# Side-chain substitutions in a minibinder against phosphoglycolate phosphatase

The target is a phosphoglycolate phosphatase from Burkholderiales, or possibly one domain of it. Its site combines a partly hydrophobic helical surface with neighbouring loops that carry acidic and aromatic residues.

Target sequence: MNSGHLPPLQACMLDLDGTLVDTMGDFVVVLGRVLGELGLPNVSPAFIEHTIGKGSEHLVRTTLVEAGGAPELFDRAWPLYQRIYAEVNGAHADVYPGVVEGLEWLRSRGVALAVMTNKPAAPARELVRRKGLAVYFAHIFGGDDFPKKKPDPLPLLKTCEALGTPPSATWMVGDSRNDAEAAHAAGCPLVLVTYGYNHGEDIRAVRALRHVDRLDQLNGAGPS

Starting sequence of the 93-residue binder: NDILKKFKKIFKAVKKKYKKKIKKNDDDDDEYDEMTQIFNQFVNTVYRLKKVQKKLDDDDDDDDDDDDLEDFFEYLKKKFKRYLKLLKKLLKK

This is the structural model for those sequences.
Amino acid sequence: MNSGHLPPLQACMLDLDGTLVDTMGDFVVVLGRVLGELGLPNVSPAFIEHTIGKGSEHLVRTTLVEAGGAPELFDRAWPLYQRIYAEVNGAHADVYPGVVEGLEWLRSRGVALAVMTNKPAAPARELVRRKGLAVYFAHIFGGDDFPKKKPDPLPLLKTCEALGTPPSATWMVGDSRNDAEAAHAAGCPLVLVTYGYNHGEDIRAVRALRHVDRLDQLNGAGPS
Amino acid sequence: NDILKKFKKIFKAVKKKYKKKIKKNDDDDDEYDEMTQIFNQFVNTVYRLKKVQKKLDDDDDDDDDDDDLEDFFEYLKKKFKRYLKLLKKLLKK
Repeated sequence: MNSGHLPPLQACMLDLDGTLVDTMGDFVVVLGRVLGELGLPNVSPAFIEHTIGKGSEHLVRTTLVEAGGAPELFDRAWPLYQRIYAEVNGAHADVYPGVVEGLEWLRSRGVALAVMTNKPAAPARELVRRKGLAVYFAHIFGGDDFPKKKPDPLPLLKTCEALGTPPSATWMVGDSRNDAEAAHAAGCPLVLVTYGYNHGEDIRAVRALRHVDRLDQLNGAGPS
Repeated sequence: NDILKKFKKIFKAVKKKYKKKIKKNDDDDDEYDEMTQIFNQFVNTVYRLKKVQKKLDDDDDDDDDDDDLEDFFEYLKKKFKRYLKLLKKLLKK
């Protein structure tokens, strides 16, 4: 894509964890408490950061394995995780620098906005509300709103339908290959932020319309 | 503190190098693109460190949360040192 010719931007859907909100502090606390109640050792923050983005069940299952727990512990871990997460949600999470400015810029251009995350819908909506971001979004969709999760294109296609815009004019903003695969399969132009949770990959090597180091760089501004 | 002093020093050095590039109208954008990318990660890491430090210093913190947040803080400090080293290398080119 040459720099002078961008696809139409009628709407934008954005991932939550690692794109809008830095949720690492929440996950470190929640998983530490879950593992502690199960009598298991903690896992490293590096492991957690590598694992975020594929859904909460995936995170809990892989964390149990990493901590040396038997897979059968999932039946105990999952309700613990859900309860503890509900208590913690947002307490140790922070909006990334440039996010509010980027959302304001998109809104000022008349761009319709949605959240599209693999995080379950209820905690996703609560986090967006607690961080003062709910005012920007016409829709907040989580991983349990549709029969499939990213990297399947279905949730993105359903989000385009809800926004009333074609995929080719509905940009996806995310932080990992998971978002990239979903966007490419759905036919949505992709923007990748470089500061998020990319599963240990070189995010700049993942094909995208743009890579940005802050969301407010969508207006073309350089480092502030 | 030590992190802030190192941040401010690097921040000034990067700004000076950008001013020099603009004044020269230099076409070698790949080197500045790499430095820009690492610098933005460095700035983000400092921001994250400040947020976690504030939570650790807050008298409202739960004792259990403090232990886990200290681990996260140490992880972020390692990232800070890594980016600092990379930026120093790029600034000397």

Binder helix 3 lies along target Met24, Gly25, Val28 and Val29 and reaches Pro45, Ala46 and Glu49. Binder helix 2 faces target Asp22, Asp94, Pro97, Arg204 and Asp213. All structures and binding effects described here are computed predictions, not measurements. Each trial modifies the incumbent, the best design so far, and its substitutions are kept only if the variant ranks better.

## D62L/L69V/F72H

The D62L/L69V/F72H variant ranks far worse than the starting design. Binder Leu69 originally meets target Val29 and His92, and Phe72 covers target Met24, Gly25 and Val28, while loop residue Asp62 has no consistent partner. The variant cannot be placed reliably, perhaps because valine and histidine offer less hydrophobic surface.

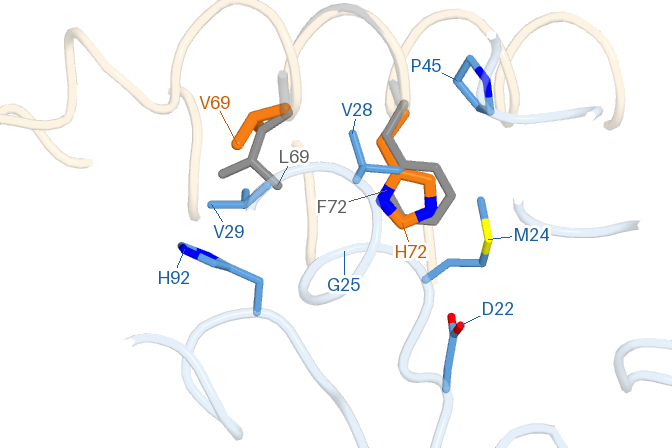
F72H/L69V overlaid on the earlier pose near target Met24, Val28 and Val29, with old side chains gray, new ones orange and target residues blue. The close-ups each come from a single predicted structure, whose polar contacts are dashed; the description keeps to bonds found in a majority of the models.

## F72L/Y75L

With F72L/Y75L, predicted binding is weaker. Helix 3 loses two rings, including Tyr75, which rests against target Pro45 and Ala46 and hydrogen-bonds to Glu49. Leucine may cover these surfaces less well, although no dependable binding mode emerges to show it.

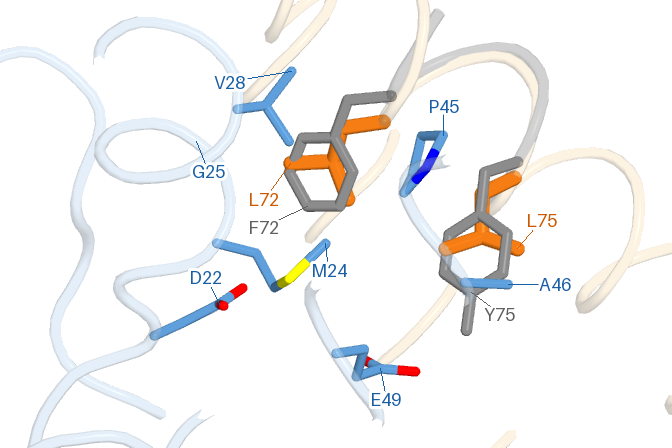
F72L/Y75L superimposed on the earlier pose beside target Met24, Val28, Pro45 and Glu49.

## D62H/D65E

D62H/D65E leaves the ranking about the same. Binder Glu65 preserves the aspartate's charge, its salt bridge to target Arg33 and its contacts with Val29 and His92, which plausibly explains the tolerance. Binder His62 finds no regular partner.

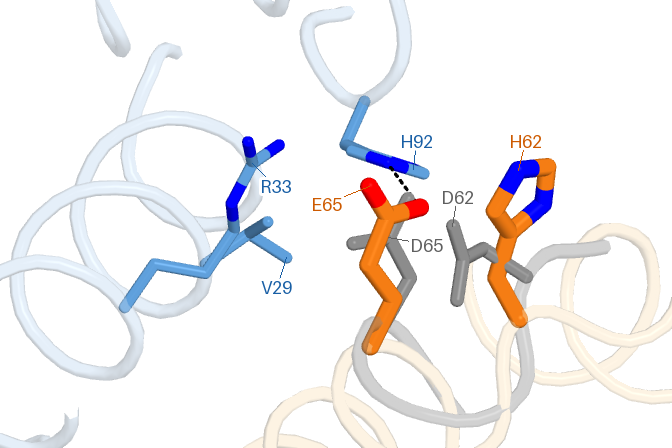
D65E/D62H with target Val29, Arg33 and His92.

## R48W/D65Y/F72L

R48W/D65Y/F72L is predicted to impair binding severely. It removes the salt bridges from binder Arg48 to target Asp22 and Glu49, and from binder Asp65 to target Arg33, along with the ring at 72. The resulting placement is uncertain, and any of these losses could contribute.

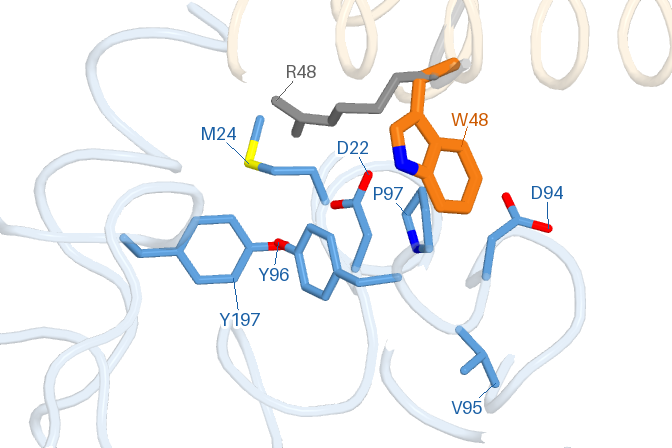
R48W overlaid on the earlier pose near target Asp22, Asp94 and Tyr96.

## R48Q/D62E/D65K

R48Q/D62E/D65K comes out far behind in the prediction. Glutamine cannot form the salt bridges of binder Arg48, and Lys65 puts positive charge where the binder formerly paired with target Arg33. Repulsion is plausible, but the model settles on no clear arrangement.

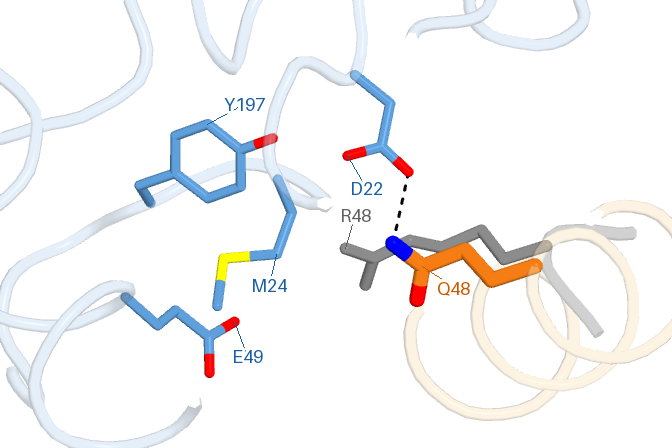
R48Q with target Asp22, Met24, Glu49 and Tyr197.

## K51I/K55E/Y75W

The modelled interaction gets much weaker with K51I/K55E/Y75W. In the incumbent's helix 2, Lys51 lies against target Asp94 and Lys55 hydrogen-bonds to the backbone of target Ala91. Losing positive charge beside this acidic loop may be costly, as may the bulk of binder Trp75, though the variant's contacts are unresolved.

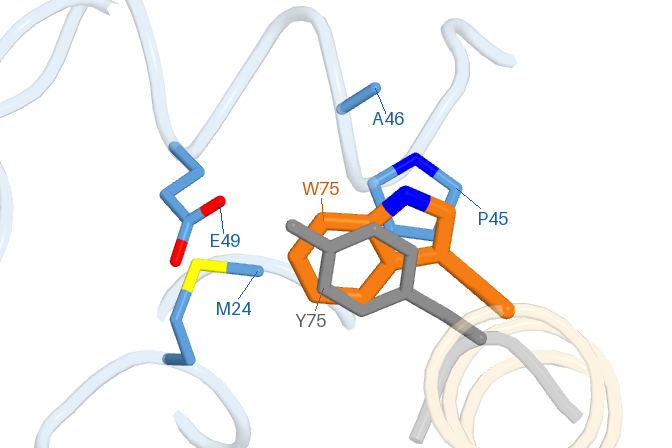
Y75W with target Met24, Pro45, Ala46 and Glu49.

## Q37F/N40H/R48Y

Q37F/N40H/R48Y ranks far worse. Rings replace three polar side chains on helix 2: Gln37 and Asn40, which hydrogen-bond to target Arg204 and Asp213 respectively, and the salt-bridging Arg48. Without a trustworthy complex, lost bonds cannot be distinguished from crowding.

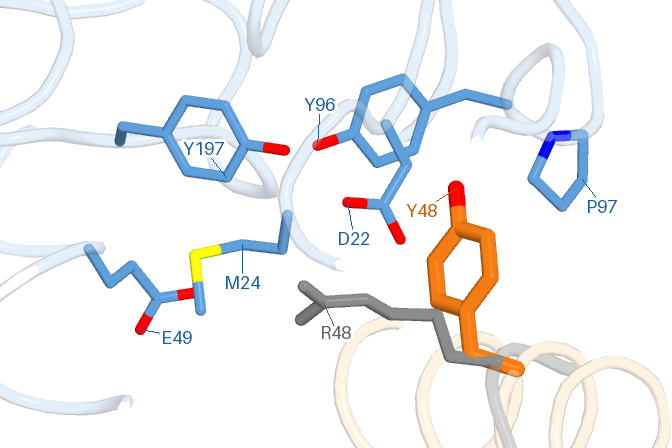
R48Y superimposed on the earlier pose near target Asp22, Glu49 and Tyr96.

## Q37T/D68Y

Q37T/D68Y ranks far better and becomes the incumbent. Binder Thr37 retains the hydrogen bond to target Arg204. On helix 3, Asp68 had touched target Val28 and Val29 and bonded to Asn42; Tyr68 spreads across these residues, Gly32 and Arg33, and hydrogen-bonds to the Gly32 backbone.

A ring probably suits the two valines better than a carboxylate, which is costly to shield from water, although the substitutions are not tested separately. The gain comes despite lost hydrogen bonds from binder Gln41 to target Thr194 and from binder Asp65 to target His92.

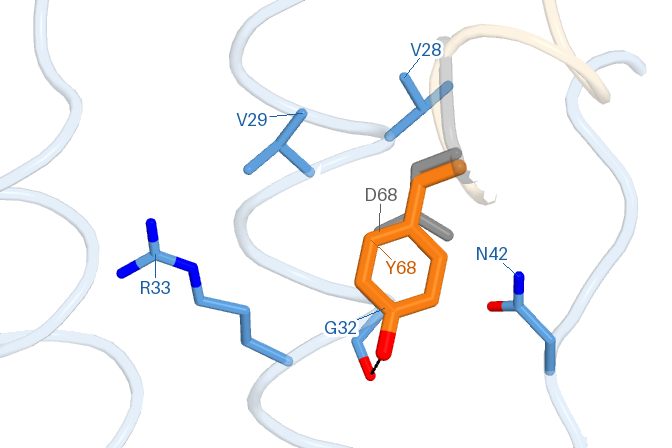
D68Y with target Val28, Val29, Gly32, Arg33 and Asn42.

## Y68N/Y75H/K79R

Predicted binding is weaker with Y68N/Y75H/K79R. Binder Asn68 reaches only target Val28 and Asn42, whereas His75 and Arg79 preserve the hydrogen bond and salt bridge to target Glu49. Reduced coverage at 68 is a likely cause, though binder Lys55 also loses a salt bridge to target Asp94.

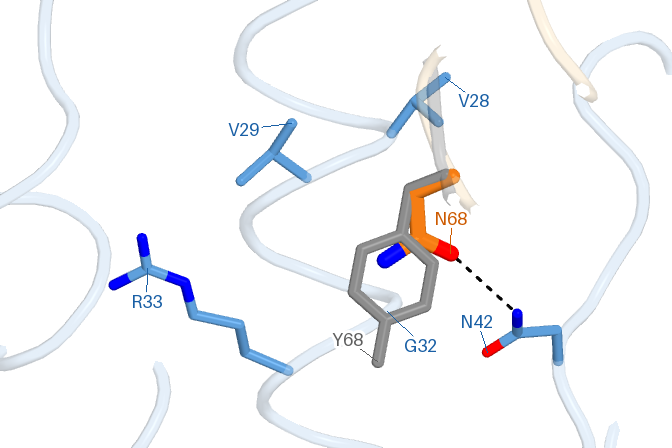
Y68N with target Val28, Val29, Gly32 and Asn42.

## R48A/K51D/L69F

R48A/K51D/L69F falls far behind in the prediction. Binder Ala48 gives up the salt bridges to target Asp22 and Glu49, Asp51 brings like charge toward target Asp94, and Phe69 adds bulk near target Val29. Each is a possible liability, but the variant has no well-defined position on the target.

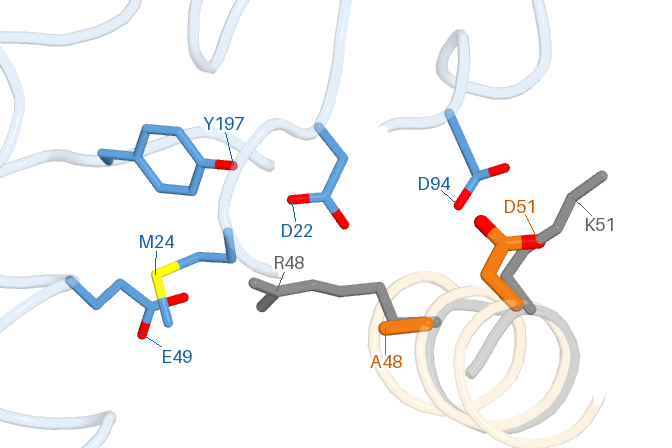
R48A/K51D overlaid on the earlier pose near target Asp22, Glu49 and Asp94.

## T36N/N44Y/R48M

T36N/N44Y/R48M is predicted to improve binding and is carried forward. On helix 2, Asn44 had bonded to the backbone of target Tyr195; Tyr44 instead hydrogen-bonds to target Asp22 and lies against Tyr96 and Pro97. Binder Met48 only grazes the target, as does residue 36 before and after, while Lys51 gains a salt bridge to target Asp94.

The arginine at 48 is thus dispensable in this setting, possibly because the tyrosine takes over target Asp22 while adding aromatic contact.

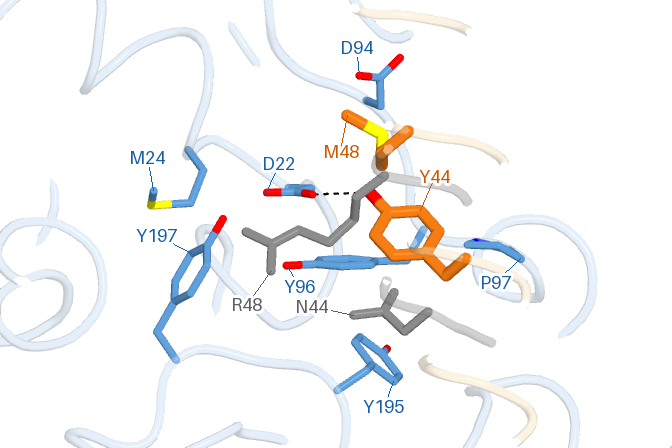
N44Y/R48M with target Asp22, Asp94, Tyr96, Pro97 and Tyr195.

## D67K/D71A/Y75F

The prediction is essentially unchanged by D67K/D71A/Y75F, so the incumbent stays. Binder positions 67 and 71 make little or no target contact. Phe75 loses the hydrogen bond to target Glu49 but keeps the ring's contacts and reaches Met24, suggesting that the hydroxyl matters little.

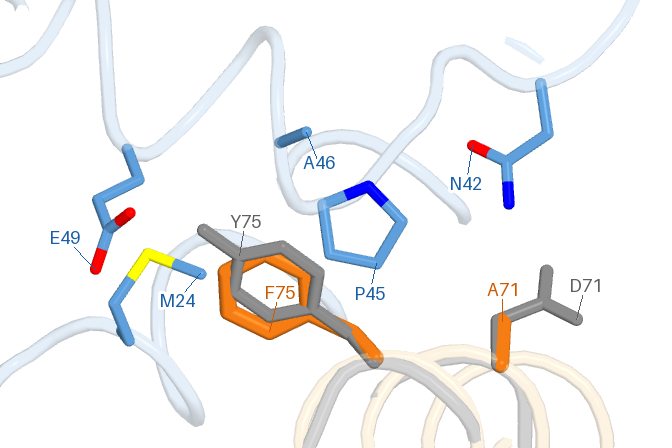
Y75F/D71A with target Met24, Asn42, Pro45 and Glu49.

## V46L/F72Y/Y75F

With V46L/F72Y/Y75F the modelled interaction gets stronger, and all three substitutions are kept. Binder Tyr72 still covers target Met24, Gly25 and Val28, Phe75 still meets target Pro45, Ala46 and Glu49, and residue 46 on helix 2 stays out of the interface. These contacts do not explain the gain.

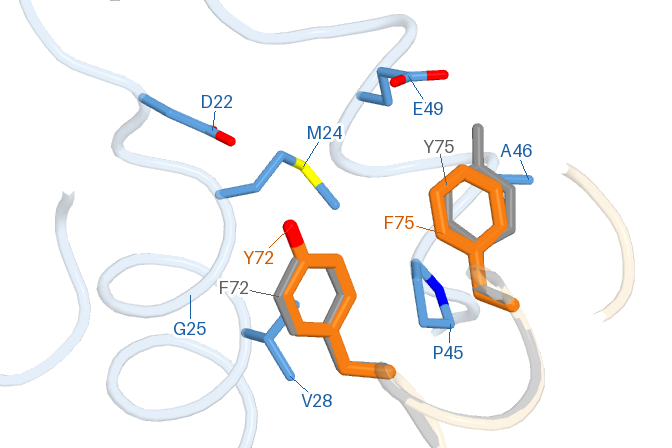
Y75F/F72Y with target Met24, Gly25, Val28, Pro45 and Glu49.

## K50Q/D71A/L91I

K50Q/D71A/L91I ranks about level with the incumbent and is not retained. Binder positions 50 and 91 have no lasting target contact in either form. Ala71 merely brushes target Pro45, much as the aspartate did, consistent with a peripheral role.

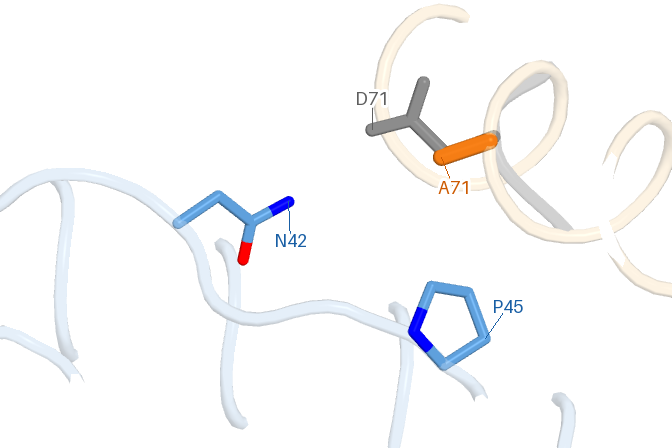
D71A with target Asn42 and Pro45.

## Y68H/F75D

Predicted binding is much weaker with Y68H/F75D. The binder adopts a different pose, in which His68 bonds to target Arg214 instead of covering Val28 and Val29, and Asp75 has no stable partner. Loss of both hydrophobic rings, together with a new negative charge near target Glu49, probably disfavours the former arrangement.

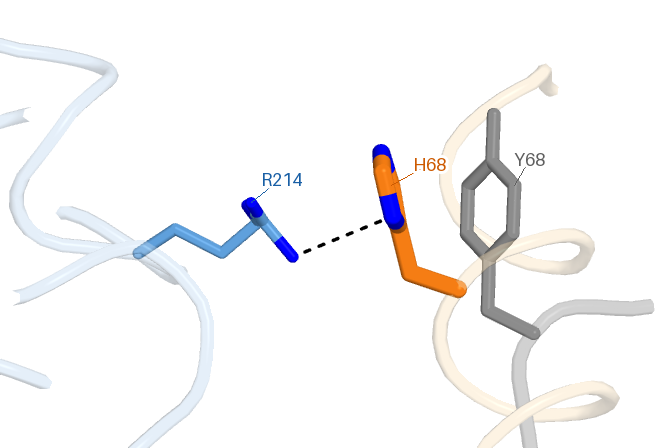
Y68H beside target Arg214, with the old binder superimposed on the new pose.

## D26P/K55T

D26P/K55T comes out behind in the prediction. Binder Thr55 loses the lysine's hydrogen bond to the backbone of target Ala91 and only skims His92, probably for lack of reach. Binder loop position 26 stays clear of the target, though proline could alter the loop's shape.

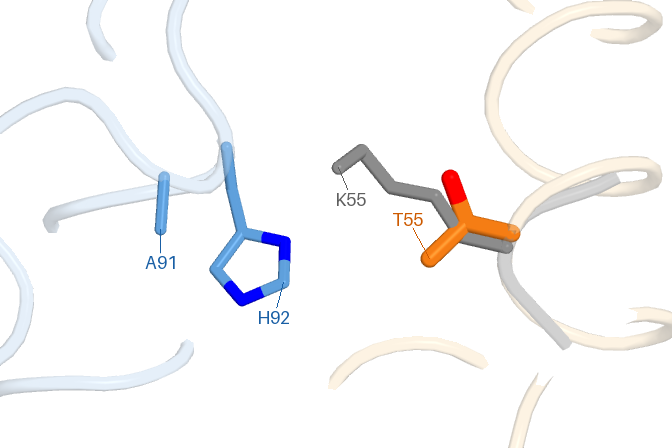
K55T with target Ala91 and His92.

## N40E/L69S

N40E/L69S ranks far worse. Binder Glu40 remains against target Asp213 and also reaches Arg214, while Ser69 loses the leucine's contact with target Val29. Both the adjacent negative charges and the lost hydrophobic contact could be responsible.

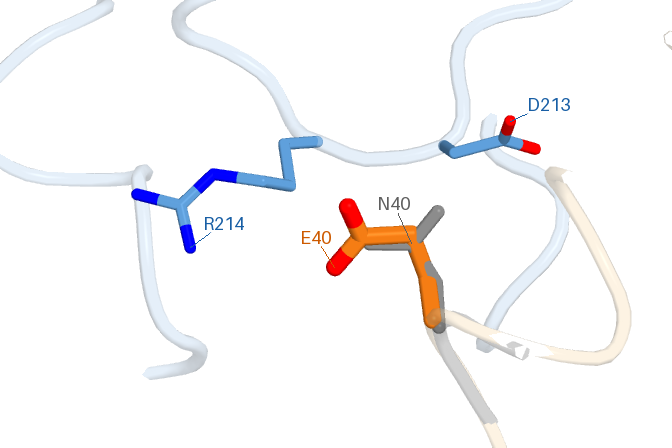
N40E with target Asp213 and Arg214.

## T36N/Q37T/N44Y/V46L/R48M/D68Y/F72Y/Y75F

The best design overall combines these eight substitutions. It ranks far better than the start, and its interface is predicted with confidence.

Final sequence: NDILKKFKKIFKAVKKKYKKKIKKNDDDDDEYDEMNTIFNQFVYTLYMLKKVQKKLDDDDDDDDDDDYLEDYFEFLKKKFKRYLKLLKKLLKK

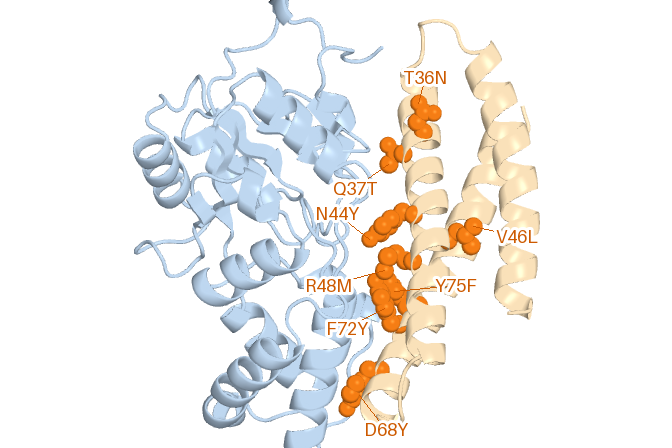
The final complex, with the target pale blue, the binder pale orange and side chains that differ from the start as orange spheres.

On binder helix 3, the predictions favor a largely aromatic face: tyrosine at 68 across target Val28, Val29 and Gly32, leucine at 69 against Val29, tyrosine or phenylalanine at 72 over Met24 and Gly25, and either ring at 75 against Pro45 and Ala46. Complementary charges flank this face, with an acid at binder 65 for target Arg33 and a base at binder 79 for target Glu49.

On helix 2, the favored design places Tyr44 against target Asp22, Tyr96 and Pro97, Lys51 and Lys55 toward target Asp94 and Ala91, and small neutral polar residues at 37 and 40 near target Arg204 and Asp213. Methionine is accommodated at binder 48 alongside Tyr44, whereas every variant that loses Arg48 without that tyrosine ranks far worse.

Because the substitutions come in groups, these individual preferences remain inferences. Overall, the predictions argue against smaller or strongly polar side chains at binder 68, 69, 72 and 75, against shortening Lys55, and against placing like charges opposite target Arg33, Glu49, Asp94 or Asp213.